# Fitting a nanobody to a DUF4926 protein, mutation by mutation

A phenylalanine sits on a strand near the start of our target, a DUF4926 domain-containing protein from Chroococcales. It shares a patch of surface with two tryptophans, several smaller hydrophobic residues and a few acidic side chains.

The target sequence: MNKPELFDVIELLTDIPEFSLRKGEQGAIIDNYEDGVCSIEFTNKKGETTANCSIPQDKFTVVWSSKTEQWLTPIVPR

The starting binder, a 119-residue nanobody: QVQLVESGGGVVQPGRSLRLSCAASGFTGGFYIMGWYRQAPGKQRELVAYISSSSGATRYADSVKGRFTISRDNSKNTMYLQMNSLKPEDTAVYYCARLDYGYDVHRYWGQGTQVTVSS

Numbering runs sequentially along each chain and follows no antibody scheme. Each trial mutates the best design so far, called the parent. All structures and outcomes here are computed predictions, not measurements.

## Trial 1: Y101L/D104N/V105A

What does Y101L/D104N/V105A do to the interaction with the target?

Prediction: Nothing notable.

These mutations remove an aromatic ring, neutralize a charge and shorten a hydrophobic side chain in CDR3, the binder's third recognition loop. Neither design can be placed reliably on the target, so there are no contacts to compare. The starting design remains the parent.

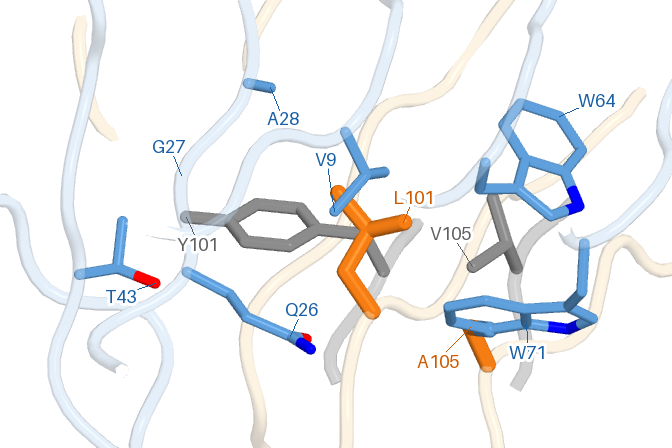
Y101L and V105A, with old side chains in gray, new ones in orange and target residues, including Val9, Trp64 and Trp71, in blue. In every panel, a dashed line is a polar contact in that particular model; the text counts only contacts that most of the models share.

## Trial 2: F31T/S53L/V105I

What does F31T/S53L/V105I do to the strength of the complex?

Prediction: It weakens it.

The binder gives up a ring in CDR1 and gains hydrophobic bulk in CDR2 and CDR3. Its placement is still uncertain, so contacts cannot explain the decline. The mutations are dropped.

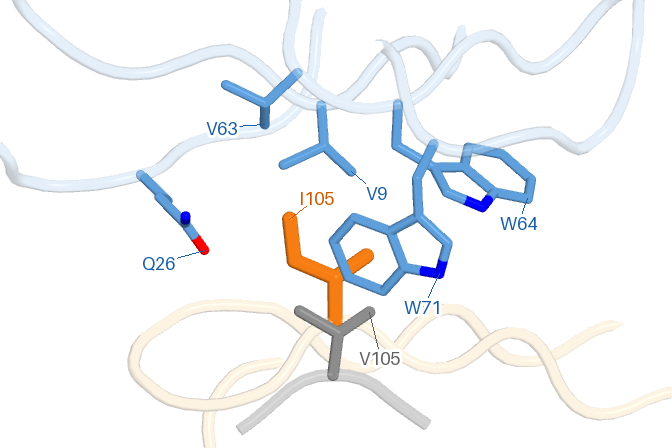
V105I in an overlay, with target Val9, Trp64 and Trp71.

## Trial 3: S54G

True or false: S54G makes the nanobody a weaker binder.

Prediction: False, it becomes a much stronger one.

With this one CDR2 side chain removed, the binder settles into a well-defined position. Gly54 itself only grazes target Glu41 and Thr49, so the benefit is probably indirect. Glycine allows backbone shapes that other residues resist, which may let its neighbors reach the target. S54G is carried forward.

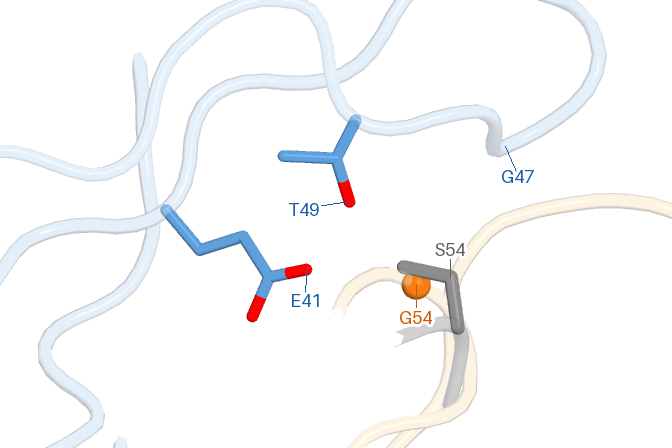
S54G in an overlay, with target Glu41, Gly47 and Thr49.

## Trial 4: I33F/L99W/Y101F

Is I33F/L99W/Y101F positive, negative or null for affinity?

Prediction: Strongly negative, most likely.

Binder Ile33 rests against target Phe7, and the larger Phe33 also reaches Ala28 and Trp64. At binder position 99, tryptophan keeps target Trp64 but trades Phe7 for Glu69. Binder Phe101, lacking tyrosine's hydroxyl, loses the hydrogen bond to the Phe7 backbone.

The whole binder shifts. New contacts form, but its Leu47 leaves target Phe7 and its Tyr50 lets go of target Leu6 and the Ile30 backbone. The added bulk may be pushing apart a close fit. The parent stays.

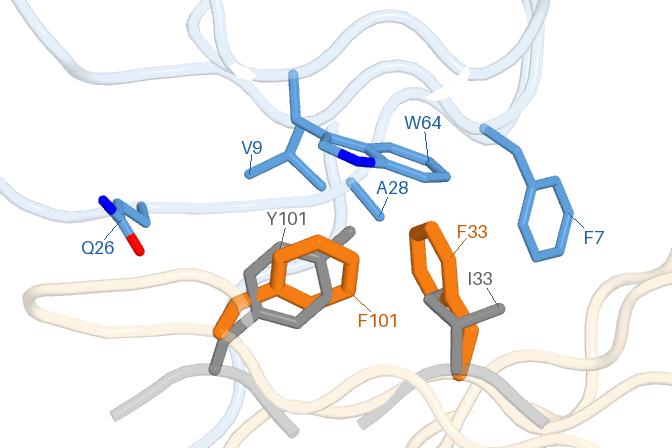
Y101F and I33F in an overlay, with target Phe7, Val9, Ala28 and Trp64.

## Trial 5: Y50L/G54R/D104F

Is binding diminished in the Y50L/G54R/D104F variant?

Prediction: Yes, greatly.

In the parent, binder Tyr50 lies against target Leu6 and Phe7 and hydrogen-bonds to the Ile30 backbone, while binder Asp104 bonds to target Trp71. Leucine and phenylalanine side chains cannot make those bonds, and arginine removes the flexible glycine. The variant has no dependable placement, and any of the three could be responsible. None is kept.

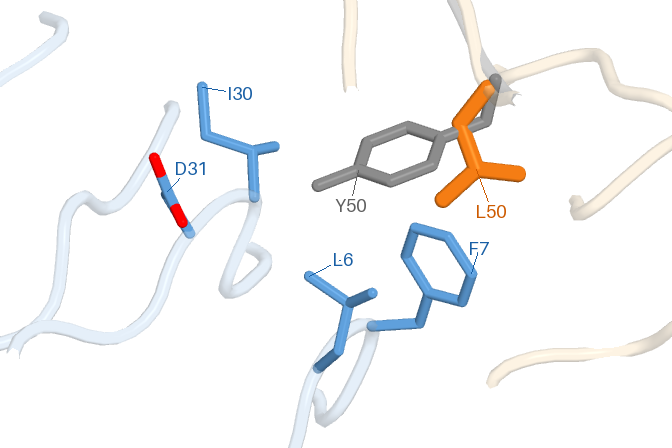
Y50L in an overlay, with target Leu6, Phe7 and Ile30.

## Trial 6: S52Y/S55Y/R107S

Does S52Y/S55Y/R107S enhance binding?

Prediction: No, it reduces binding sharply.

Binder Ser52 and Ser55 both hydrogen-bond to target Glu41, and binder Arg107 forms a salt bridge with target Glu69. Tyrosines probably hold their hydroxyls too far out to stand in for the serines, and Ser107 has no charge to offer. The binder loses its defined position, and the parent stands.

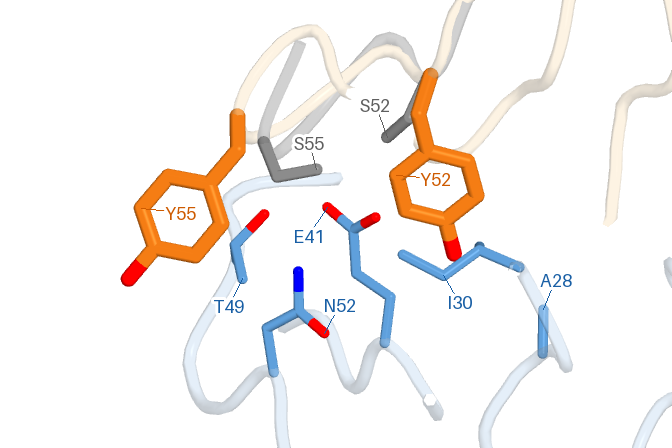
S55Y and S52Y in an overlay, with target Ile30, Glu41 and Thr49.

## Trial 7: S52I/L99Y/V105P

What does S52I/L99Y/V105P do to the interaction?

Prediction: It loosens it considerably.

Packing grows: binder Ile52 meets target Ile30, Tyr99 adds target Ser66, and Pro105 adds target Val9. However, binder positions 52 and 55 both lose their hydrogen bonds to target Glu41, and binder Asp104 loses its bond to Trp71. Leaving an interface carboxylate without partners is costly, which may outweigh the extra packing. The variant is set aside.

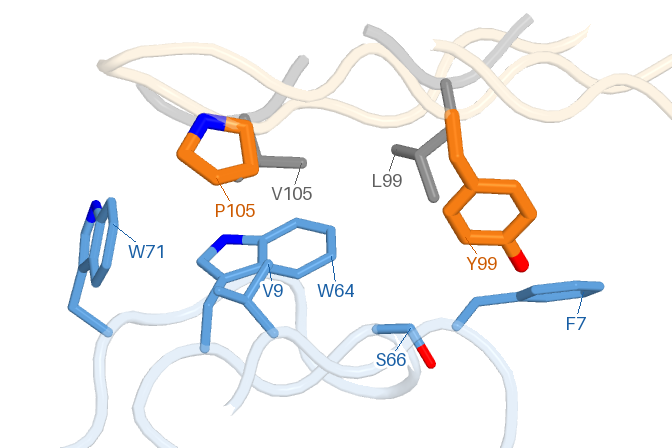
V105P and L99Y, with target Phe7, Val9, Trp64, Ser66 and Trp71.

## Trial 8: F31Y/S52T/Y103D

What does F31Y/S52T/Y103D do to the strength of the complex?

Prediction: It weakens it substantially.

Binder Phe31 covers target Glu41 and Thr43, whereas Tyr31 leaves Glu41 and lies along Thr43, Asn44 and Lys45. Binder Thr52 preserves the hydrogen bond to Glu41, and Asp103 gives up only a faint touch on target Trp71. The displaced ring is a plausible culprit, though this trial does not isolate it. The parent is unchanged.

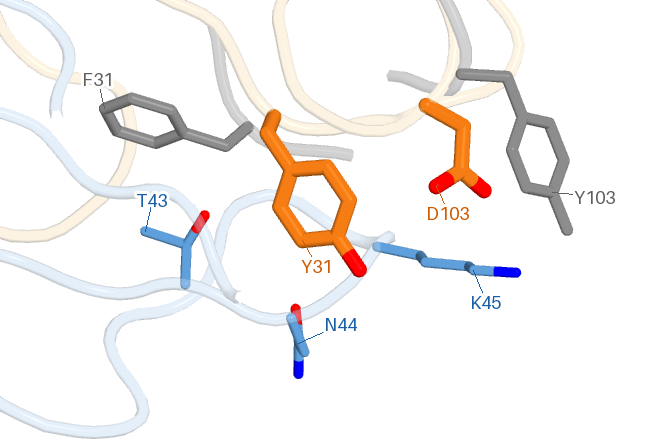
F31Y and Y103D in an overlay, with target Thr43, Asn44 and Lys45.

## Trial 9: I33M

True or false: I33M makes the nanobody a weaker binder.

Prediction: True, it becomes far weaker.

Binder Ile33, in CDR1, sits against target Phe7. Methionine is also hydrophobic, yet with it the binder no longer docks in a reliable way. Shape seems to matter here, with a compact, branched side chain suiting Phe7 better than a long, flexible one. Ile33 stays.

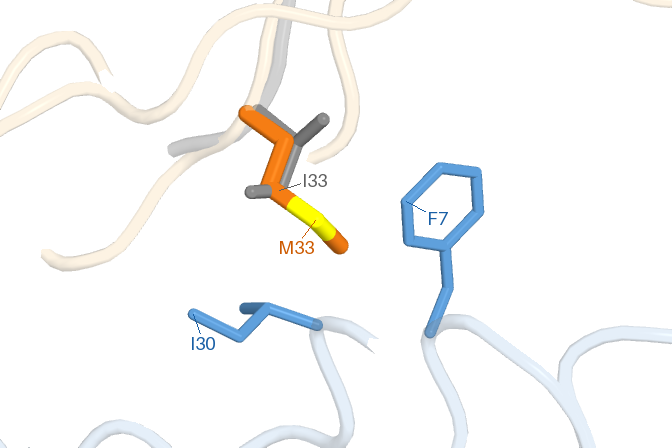
I33M in an overlay, with target Phe7 and Ile30.

## Trial 10: L99F/D104Y/H106K

Is L99F/D104Y/H106K positive, negative or null for affinity?

Prediction: Positive, most likely.

In CDR3, Phe99 keeps leucine's contacts with target Phe7 and Trp64 and extends to Ser66. Binder Lys106 brushes target Trp64 and Glu69, where histidine made no lasting contact, and binder Arg107 gains a backbone hydrogen bond to Glu69. Tyr104 forfeits the bond to target Trp71, evidently an affordable loss.

A ring between two target aromatics and a positive charge near a glutamate could both help. All three mutations enter the parent.

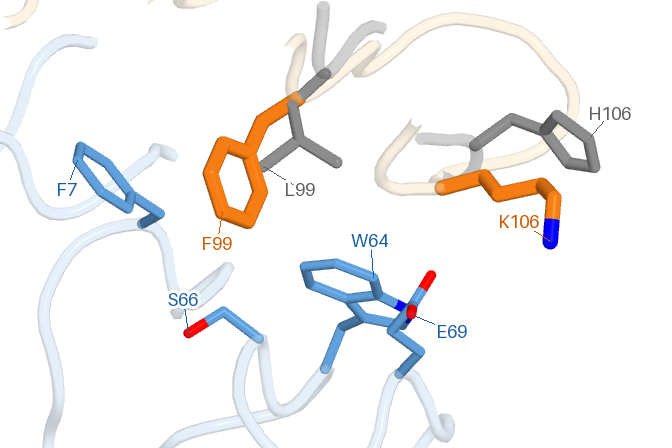
L99F and H106K, with target Phe7, Trp64, Ser66 and Glu69.

## Trial 11: I33L/S52Y/F99N

Is binding diminished in the I33L/S52Y/F99N variant?

Prediction: Yes, severely.

Two binder residues touching target Phe7 change at once: position 33 moves its branch point, and position 99 becomes small and polar. Tyrosine also replaces the serine bonded to target Glu41. No trustworthy arrangement emerges, perhaps because hydrophobic and polar anchors suffer together. The parent is retained.

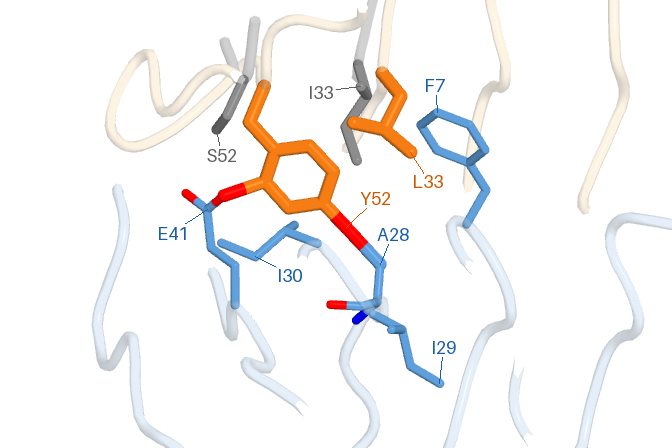
S52Y and I33L, with target Phe7, Ile30 and Glu41.

## Trial 12: A57T

Does A57T enhance binding?

Prediction: No, it reduces binding by a wide margin.

Binder Ala57, in CDR2, has no steady partner, while Thr57 leans on target Ile30 and hydrogen-bonds to target Asn52. The cost appears to lie elsewhere. Binder Tyr101 picks up target Glu41 and Thr43 but loses its bond to the Phe7 backbone. Binder Phe31 comes off Glu41, and Ser55 loses its backbone bond to target Thr49. The parent keeps alanine.

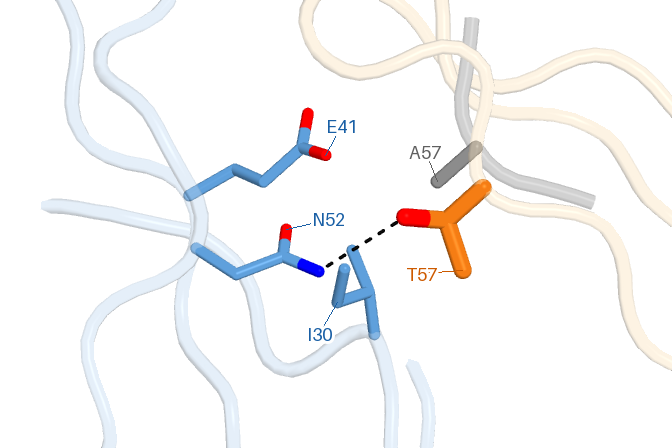
A57T, with target Ile30, Glu41 and Asn52.

## Trial 13: R59K/Y101A/R107L

What does R59K/Y101A/R107L do to the interaction?

Prediction: It loosens it drastically.

Binder Arg59 and Arg107 form salt bridges with target Asp31 and Glu69, respectively. Lysine keeps the charge with a shorter reach, while leucine discards it. Ala101 lacks both the ring that lay on target Val9 and Ala28 and the hydroxyl suited to the Phe7 backbone. The variant cannot be placed with confidence, and the three effects cannot be separated. It is dropped.

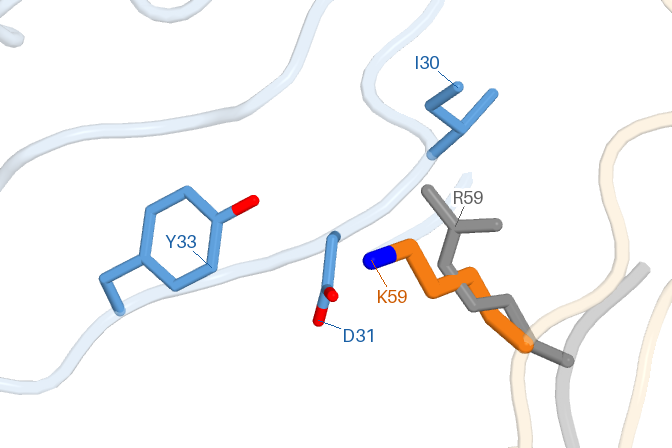
R59K, with target Ile30, Asp31 and Tyr33.

## Trial 14: S52T

What does S52T do to the strength of the complex?

Prediction: Nothing notable.

Binder Thr52 keeps serine's hydrogen bond to target Glu41 and, with its extra methyl group, now meets Ile30. Binder Ser55 gains a bond to target Asn52. The additions bring no clear benefit, suggesting that either small hydroxyl residue serves here. The parent keeps serine.

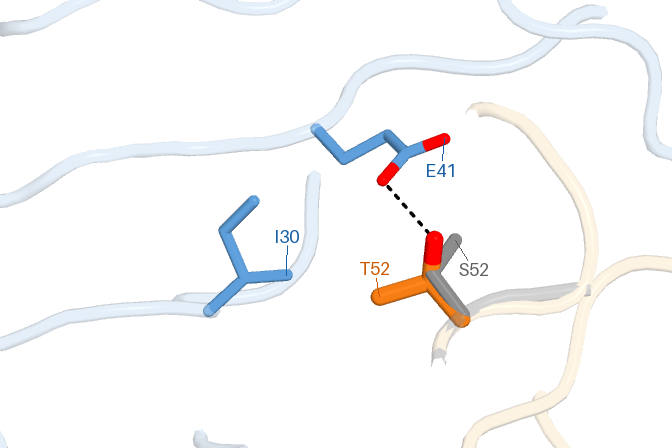
S52T, with target Ile30 and Glu41.

## Trial 15: S52T/A57T/Y103D

True or false: S52T/A57T/Y103D makes the nanobody a weaker binder.

Prediction: False, it becomes a stronger one.

Both binder threonines rest on target Ile30. Thr52 holds the bond to target Glu41, and binder Ser55 again bonds to target Asn52. This time Thr57 makes no bond to Asn52, and the losses seen with A57T alone do not appear. Binder position 103 has no stable contact before or after.

The threonines may fit better as a pair, or Asp103 may act indirectly; the contacts do not settle it. The result also casts more suspicion on F31Y in trial 8, although that parent differs. All three mutations are carried forward.

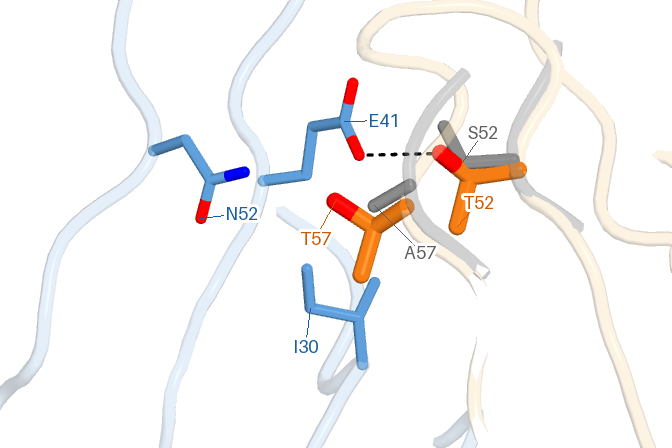
S52T and A57T, with target Ile30, Glu41 and Asn52.

## Trial 16: G54H/R59N/Y101F

Is G54H/R59N/Y101F positive, negative or null for affinity?

Prediction: Negative, most likely.

Binder His54 does more than glycine, touching target Glu48 and hydrogen-bonding to Thr49. Yet its neighbor Thr52 loses the bond to target Glu41, and the Ser55 backbone loses its bonds to Glu41 and Thr49. Binder Asn59 cannot replace the salt bridge to target Asp31, and Phe101 still packs but no longer bonds to the Phe7 backbone. These losses seem to outweigh the gains, and the parent stays.

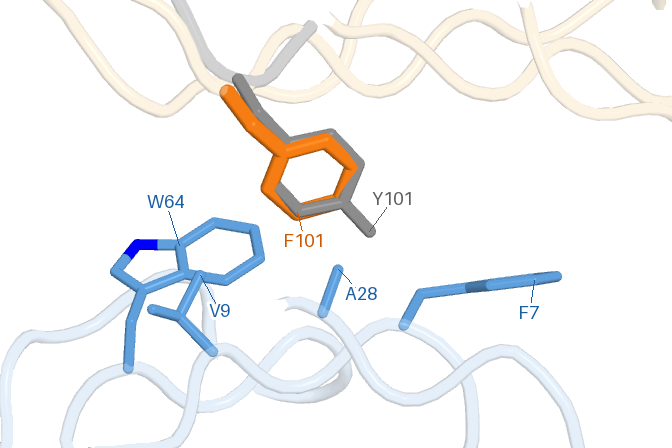
Y101F, with target Phe7, Val9, Ala28 and Trp64.

## The resulting design

The best design comes from trial 15 and is predicted to bind far better than the starting nanobody, with a confidently modelled interface. It carries S52T/S54G/A57T/L99F/Y103D/D104Y/H106K.

Its sequence: QVQLVESGGGVVQPGRSLRLSCAASGFTGGFYIMGWYRQAPGKQRELVAYITSGSGTTRYADSVKGRFTISRDNSKNTMYLQMNSLKPEDTAVYYCARFDYGDYVKRYWGQGTQVTVSS

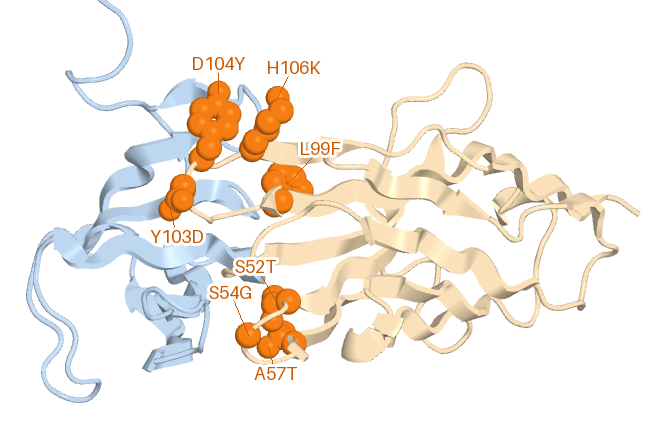
The whole final complex, with the target in pale blue, the binder in pale orange and side chains that differ from the start as orange spheres.

## What this target wants

The predictions favor a close hydrophobic fit around target Phe7, supplied by binder Ile33, framework Leu47, Tyr50 and Phe99, with Val105 against target Trp64 and Trp71. Tyrosines at binder positions 50 and 101 both pack and hydrogen-bond to the target backbone.

At target Glu41, they favor small hydroxyl side chains at binder positions 52 and 55, glycine at 54 and Phe31 alongside. Threonine at 57 meets target Ile30, but is favored only in the company of S52T and Y103D. Binder arginines at 59 and 107 pair with target Asp31 and Glu69.

The predictions argue against replacing binder Ile33, even with methionine. On the evidence of combined mutations, they also disfavor bulky residues at 52, 54 and 55, and removal of the hydroxyl at 101 or the charges at 59 and 107. Above all, they favor preserving the hydrogen bonds to target Glu41 and the Phe7 backbone, since added contacts repeatedly fail to make up for losing them.